Designing an antibody Fv against ribosomal protein uL13

The target is large ribosomal subunit protein uL13 from the Terrabacteria group: MTTYSPKVGEVQRNWYVIDAEDIVLGRLATTAANLLRGKHKPQYAPHIDTGDFVVVVNASKIALTGKKATDSLRYDHSGRPGGLRVTSIGEMLAKNPRRAVERAVWGMMPKNKLSRQQLKKLKVYGGPEHPHAAQNPQPYEITQIAQ

The starting Fv, with VH and VL each numbered sequentially: VH: EVQLQQSGPELVKPGASVKMSCKASGYTKTNLRIHWVKQKPGQGLEWIGYIDIDDGYTKYNEKFKGKATLTSDKSSSTAYMELSSLTSEDSAVYYCARMNNNNYWGQGTLVTVSA VL: DIVMTQSPATLSVTPGDRVSLSCRASQSIGKWLHWYRQKSHESPRLLIKYASSLASGIPSRFSGSGSGSDFTLSINSVEPEDVGVYYCQNYNFSTTTFGSGTKLEIK

Co-folded model of the target and the binder:
């Protein structure tokens, strides 16, 4: 054993809040995934949960660049004639911003049991308010925003 | 690049109403939260409320419920504020602003209520 | 409602002075405190966000500190263009309250 591995009791877990208004979905998802995984910490290890809690507010106001809003399509089918549905990512964000963000974040994470546990620390809200005041979440800034 | 352009000054009589505008430009989308702020001459800043342009959702400072009405037009990316039953206490500069990741203020609309 | 109290109301200084402006919240607001400068006949301009983070394009002579209920804006070496009224603001993505302001003047 040649490298430091954090022990369970040694990991400090912070709470961050990200204002998603005017942030591009992909950048938001990458940032949230890194925080959930703990990649921002010097004690990061791929098999130990060093991640933090991430609260996303204003998810209904996430920016999409023009063509992505209309051209990024999702296909769903009911299994019946005429049951095909096509949904733009802009429509997905309007209808269920929580799920849109959760899916995007999951897409940025390794597909394993640790990542599923880390994803549970993601809390997404469409509007500006959240119920986590007692955890004293600290603002986390994404410095590159749409426009 | 991002701009908030407000309508021009208003001179109005007590008891009347006035409606002012705040047009957002330089955005590639229309889902914007626009805050409104009052500043009486020589005084501080007082938050009135906000409106989300895309769906018309509003939130008001309790002090301004019944005085201010916020509306929007999604197609023109414009927020509006109407002030009713004007008195001399309503004489002020009114700003529209974005207070999120893009902190940006309009130039202000001067309202003067005079007999 | 949260009341934001600023002091002093007016501060007269000489260029090059180091100054500190105080803002106190009536209850704990964590780091949800922002600072603006408003020059005469202009809109407010954001200087500091989240108590201590310098806004884009703002000179490094400005700094902020504090958490909870007591906050300070510092100007390391005042320049003539720093004349104006400084406001603190409590804002956490929804409602907001501004302080009463501190007027900074040059002697």
């Amino acid at each position: 054993m040649t490298t430091y591995s954090p022990k369970v009791g040694e990991v400090q877990r912070n709470w961050y809040v990200i204002d998603a208004e005017d942030i591009v979905l992909g950048r938001l998802a990458t940032t949230a995934a890194n925080l959930l995984r703990g990649k921002h910490k010097p004690q990061y290890a791929p098999h130990i949960d060093t991640g933090d809690f991430v609260v996303v507010v204003n998810a209904s106001k996430i920016a999409l660049t023009g063509k992505k809003a209309t051209d990024s399509l999702r296909y769903d089918h009911s299994g019946r004639p005429g049951g095909l549905r096509v949904t733009s990512i802009g429509e997905m964000l309007a209808k269920n911003p929580r799920r849109a963000v959760e899916r995007a974040v999951w897409g940025m994470m390794p597909k394993n049991k640790l990542s599923r546990q880390q994803l549970k620390k993601l809390k997404v809200y469409g509007g500006p308010e959240h119920p986590h005041a007692a955890q004293n979440p600290q603002p986390y800034e994404i410095t590159q925003i749409a426009q | 690049e991002v701009q908030l352009q407000q309508s021009g000054p208003e001179l109005v009589k007590p008891g009347a109403s006035v409606k002012m505008s705040c047009k957002a430009s330089g955005y590639t989308k229309t889902n914007l939260r626009i805050h409104w702020v009052k500043q009486k001459p020589g005084q501080g800043l007082e938050w009135i409320g906000y409106i989300d342009i895309d769906d018309g959702y509003t939130k008001y400072n309790e002090k301004f419920k019944g005085k201010a009405t916020l509306t929007s037009d999604k197609s023109s990316s414009t927020a509006y504020m109407e002030l009713s039953s004007l008195t001399s206490e309503d004489s002020a500069v009114y700003y529209c602003a974005r207070m999120n990741n893009n902190n940006y203020w309009g130039q202000g609309t001067l309202v003067t209520v005079s007999a | 409602d949260i009341v934001m109290t600023q002091s002093p109301a007016t501060l007269s200084v000489t260029p090059g002075d180091r100054v500190s402006l105080s803002c106190r919240a009536s209850q704990s607001i964590g780091k949800w405190l922002h600072w603006y400068r408003q020059k005469s006949h202009e809109s407010p301009r954001l200087l500091i966000k989240y108590a201590s983070s310098l806004a884009s394009g703002i000179p490094s002579r400005f700094s902020g500190s504090g958490s909870g209920s007591d906050f300070t804006l510092s100007i390391n070496s005042v320049e003539p263009e720093d004349v104006g009224v400084y406001y603190c603001q409590n804002y956490n993505f929804s409602t907001t309250t501004f302080g009463s302001g501190t007027k900074l003047e040059i002697k």

All structures and binding outcomes here are computed predictions, not laboratory measurements.

1. With VH arginine 33 changed to lysine and VH asparagine 100 to leucine, the binder is predicted to underperform the starting design by a wide margin. Arg33 hydrogen-bonds to target Asn58 and rests against Lys61 and Pro128, whereas lysine only grazes the surface. Leucine cannot replace the hydrogen bond from Asn100 to target Glu21. The starting design remains the current lead.

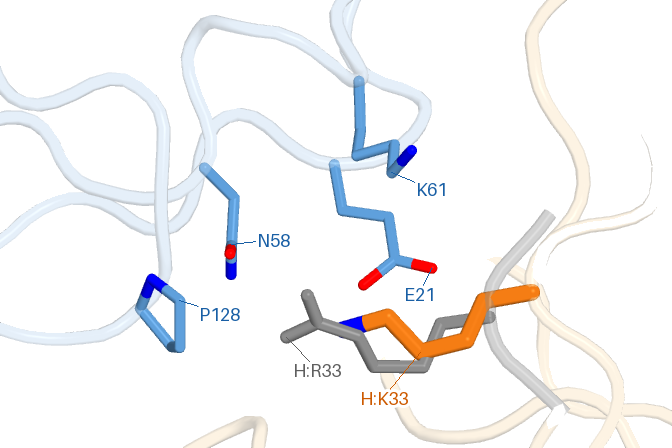
VH arginine 33 to lysine, with the old side chain gray, the new one orange, and target Glu21, Asn58, Lys61 and Pro128 blue. Here and below, any dashes link polar atoms that lie close in one sampled model; the discussion ignores those that don't recur across predictions.

2. There is reason to expect that changing VH asparagine 100 to tryptophan and VL phenylalanine 93 to lysine weakens binding. Tryptophan gives up the bond to target Glu21 and merely brushes Asp19. Phe93 covers target Val17, Asp19 and Val57, a partly hydrophobic patch where lysine finds no lasting contact. Neither change is kept.

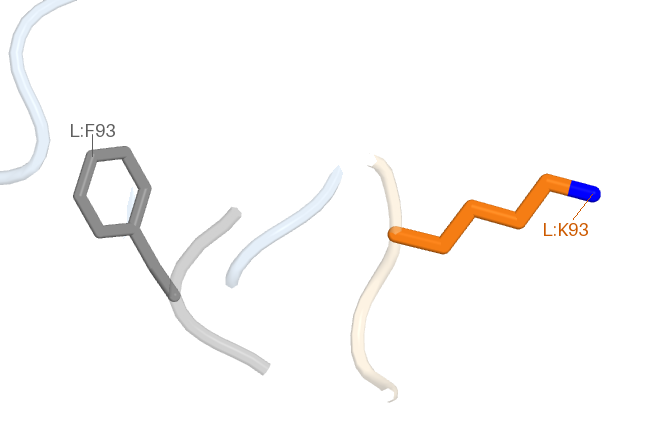
VL phenylalanine 93 to lysine, with the old binder overlaid on the new pose and no target residue near enough to draw.

3. Change VL lysine 31 to histidine and VL asparagine 92 to lysine, and the modelled variant binds about as well as the current lead. His31 gains a hydrogen bond to target Gln138 and contact with Pro139, while position 92 contributes little either way. Losses elsewhere, including the bond from VH Asn100 to target Glu21, may offset the gain. The lead stands.

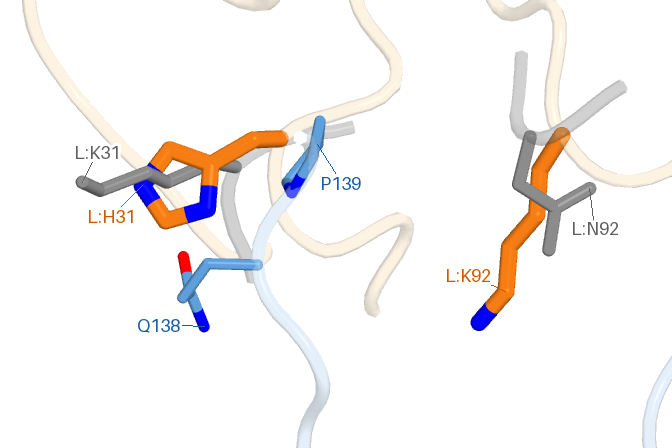
VL lysine 31 to histidine and asparagine 92 to lysine, with target Gln138 and Pro139.

4. For predicted binding, changing VH asparagine 102 to arginine and VL serine 94 to threonine is beneficial. Asn102 offers only a hydrogen bond to target Asp22. The longer, positive arginine forms a salt bridge there, lies against Ile145 and hydrogen-bonds to the Ala146 backbone. Thr94 retains contact with target Pro128 and adds Glu129. Either change may contribute, and this variant becomes the current lead.

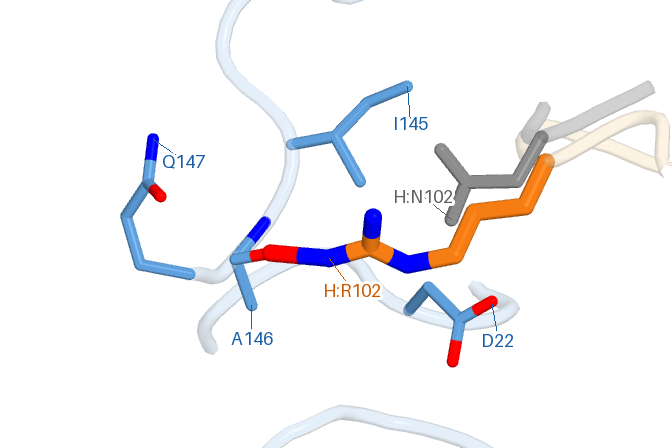
VH asparagine 102 to arginine, with target Asp22, Ile145, Ala146 and Gln147.

5. The variant changing VL lysine 49 to threonine and VL tyrosine 50 to histidine is predicted to engage the target far less tightly than the current lead. Both new residues hydrogen-bond to target Glu141, but the salt bridge from Lys49 is gone, and neutral bonds probably substitute poorly. VH Arg33 and Asn100 also lose their bonds to target Asn58 and Asp19, respectively. Both changes are dropped.

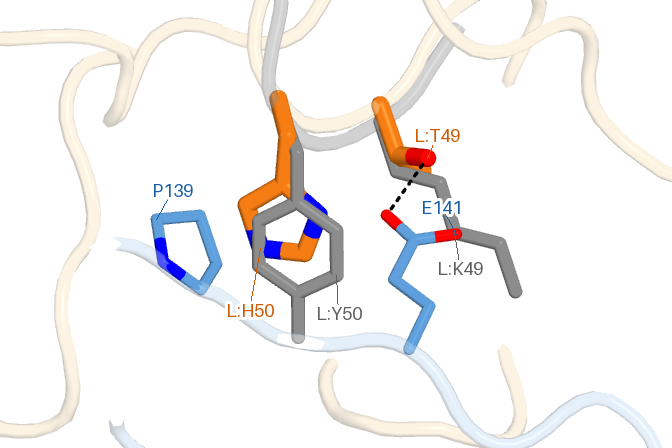
VL lysine 49 to threonine and tyrosine 50 to histidine, with target Pro139 and Glu141.

6. Should VH arginine 33 change to tyrosine and VL threonine 94 to valine, the target is expected to be held more tightly. Tyrosine preserves the hydrogen bond to target Asn58 and fits against Asn58, Lys61 and Pro128. It also removes a positive charge beside Lys61, plausibly relieving repulsion. Val94 touches the same target residues as threonine. This variant becomes the current lead.

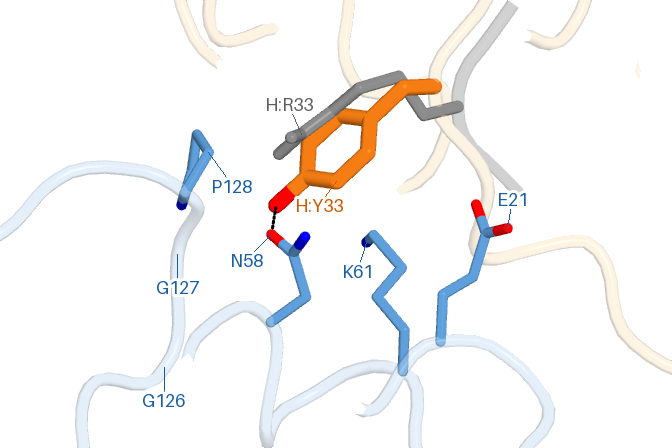
VH arginine 33 to tyrosine, with target Asn58, Lys61 and Pro128 among the residues shown.

7. With VL tryptophan 32 changed to asparagine and VL tyrosine 50 to methionine, the binder underperforms the current lead in prediction. Trp32 spans target Val17, Gln138 and Pro139 and hydrogen-bonds to the Pro137 backbone, while the small asparagine scarcely reaches Pro139. Met50 keeps tyrosine's contacts and adds target Tyr140, so losing the indole ring seems the likelier cause. The lead is unchanged.

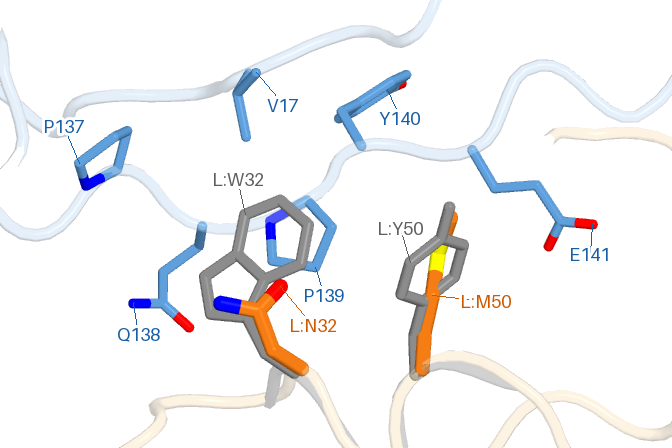
VL tryptophan 32 to asparagine and tyrosine 50 to methionine, with target Val17 and Pro137 through Glu141.

8. Changing VH arginine 102 to lysine and VL tyrosine 50 to arginine is expected to make binding much weaker. Lys102 occupies the same site but lacks the salt bridge to target Asp22. Arg50 gains one to target Glu141, evidently without compensating. VH Lys29 and Asn31 also lose hydrogen bonds to target Lys61. The variant is set aside.

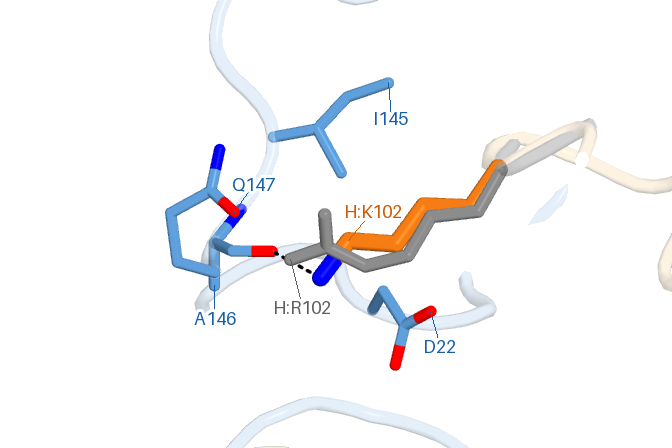
VH arginine 102 to lysine, with target Asp22, Ile145, Ala146 and Gln147.

9. Change VH lysine 29 to aspartate and VH tyrosine 33 to phenylalanine, and predicted binding ends up much like that of the current lead. Position 29 loses its salt bridge to target Asp22 and its bond to the Lys61 backbone. Phe33 packs as tyrosine does but cannot hydrogen-bond to target Asn58, suggesting that the ring matters more than the hydroxyl. The lead is retained.

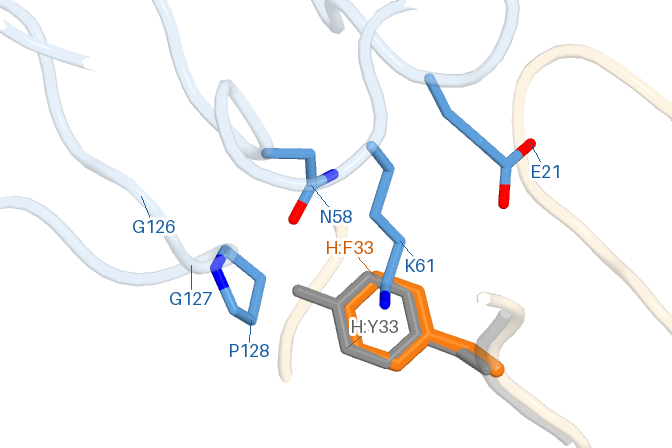
VH tyrosine 33 to phenylalanine, with target Asn58, Lys61, Pro128 and nearby residues.

10. For modelled binding, changing VL tyrosine 50 to lysine and VL phenylalanine 93 to methionine is harmful. Lys50 touches target Pro139 but loses Glu141, despite the complementary charge. Met93 still meets target Asp19 and Val57 but not Val17. Flexible chains appear to cover these surfaces less well than the rings they replace. Neither change is carried forward.

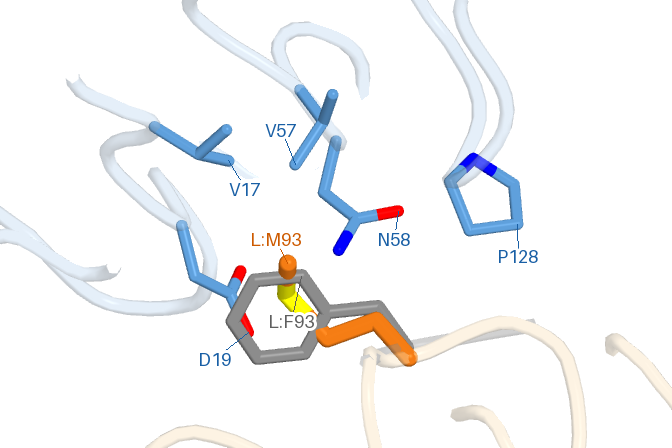
VL phenylalanine 93 to methionine, with target Val17, Asp19, Val57, Asn58 and Pro128.

11. The variant changing VH arginine 102 to tyrosine and VL phenylalanine 93 to tryptophan is predicted to engage the target less tightly than the current lead. Tyr102 keeps the bond to the target Ala146 backbone but forfeits the Asp22 salt bridge. Trp93 reaches additional target residues, Ile18 and Pro139, yet its bulk may disturb neighbors: VL Lys31 leaves Pro139 and VL Trp32 loses its bond to Pro137. The lead stays.

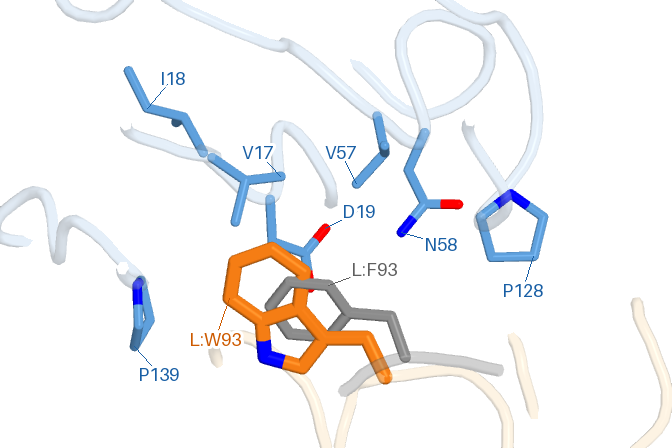
VL phenylalanine 93 to tryptophan, with target Val17, Ile18, Asp19, Val57 and Pro139 among those shown.

12. Should VH lysine 29 change to serine and VL serine 53 to asparagine, the target is expected to be held about equally tightly. Asn53 preserves the hydrogen bond to target Glu141. Ser29 makes no persistent contact, reinforcing the inference from variant 9 that the salt bridge from Lys29 to target Asp22 is dispensable. The changes are not adopted.

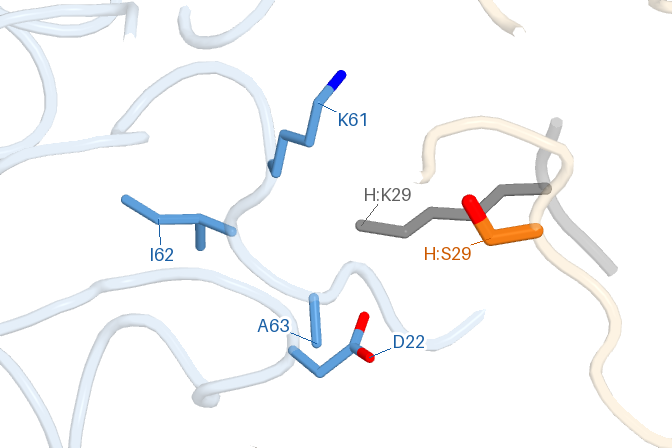
VH lysine 29 to serine, with target Asp22, Lys61, Ile62 and Ala63.

13. With VH aspartate 52 changed to tryptophan and VL lysine 31 to tyrosine, the binder is predicted to fall far short of the current lead. Trp52 touches target Lys61 but cannot pair with its charge as aspartate does, and VH Lys29 and Asn31 lose their bonds to that residue. Tyr31 maintains its contacts with target Gln138 and Pro139, so the lost salt bridge is the stronger suspect. The lead holds.

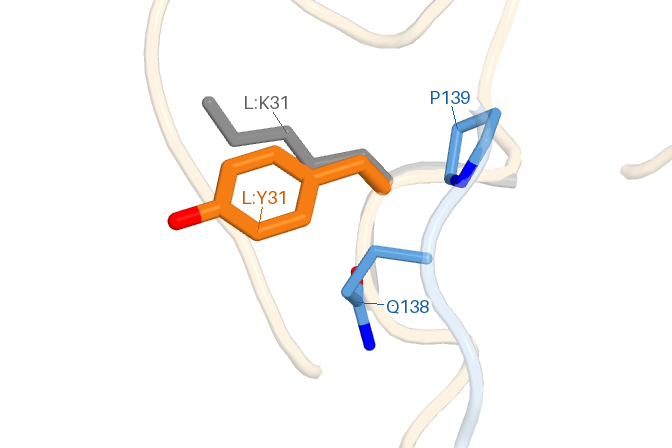
VL lysine 31 to tyrosine, with target Gln138 and Pro139.

14. There is reason to expect weaker binding when VH asparagine 100 changes to alanine and VL glycine 30 to histidine. Alanine loses the hydrogen bond to target Asp19 and retains only glancing contact with Asp19 and Glu21. His30 gains a bond to target Asn136, but nearby VL Lys31 and Trp32 lose theirs to Gln138 and Pro137. Neither change is kept.

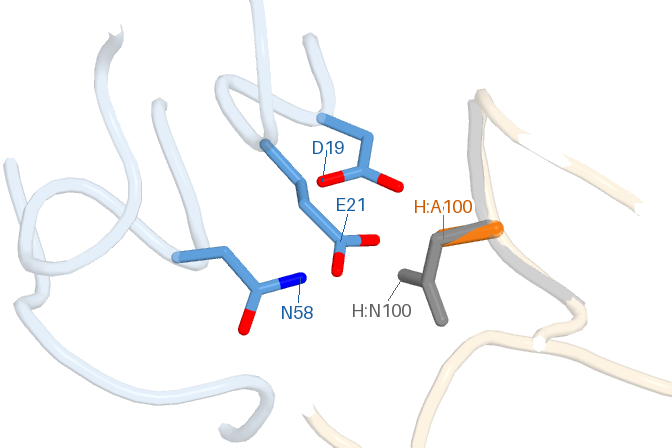
VH asparagine 100 to alanine, with target Asp19, Glu21 and Asn58.

The best design is variant 6, which carries VH Tyr33, VH Arg102 and VL Val94 and is predicted to bind far better than the start, with a confidently modelled interface: VH: EVQLQQSGPELVKPGASVKMSCKASGYTKTNLYIHWVKQKPGQGLEWIGYIDIDDGYTKYNEKFKGKATLTSDKSSSTAYMELSSLTSEDSAVYYCARMNNRNYWGQGTLVTVSA VL: DIVMTQSPATLSVTPGDRVSLSCRASQSIGKWLHWYRQKSHESPRLLIKYASSLASGIPSRFSGSGSGSDFTLSINSVEPEDVGVYYCQNYNFVTTTFGSGTKLEIK

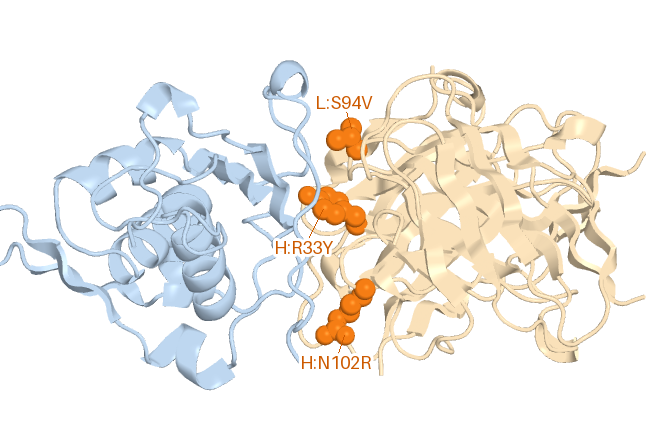
The final complex, with the target pale blue, the binder pale orange and side chains that differ from the start as orange spheres.

Because changes come in pairs, preferences at single positions are inferences. The predictions favor meeting the target's acidic Asp19, Glu21 and Asp22 with VH Arg98, Arg102 and the small polar Asn100 and Asn101. Target Lys61 is best served by the negative VH Asp52 and an uncharged aromatic ring at VH 33. Target Glu141 pairs with VL Lys49, and Glu129 with VH Lys59, near a compact VL Val94. The surface around target Val17, Val57 and Pro139 favors the rings of VL Trp32, Tyr50 and Phe93.

VH 29 and VL 53 appear tolerant of substitution. The predictions argue against giving up the salt bridges at VH 52, VH 102 or VL 49, placing hydrophobic residues at VH 100, and shrinking or replacing the VL aromatic rings, even when a substitute brings new contacts.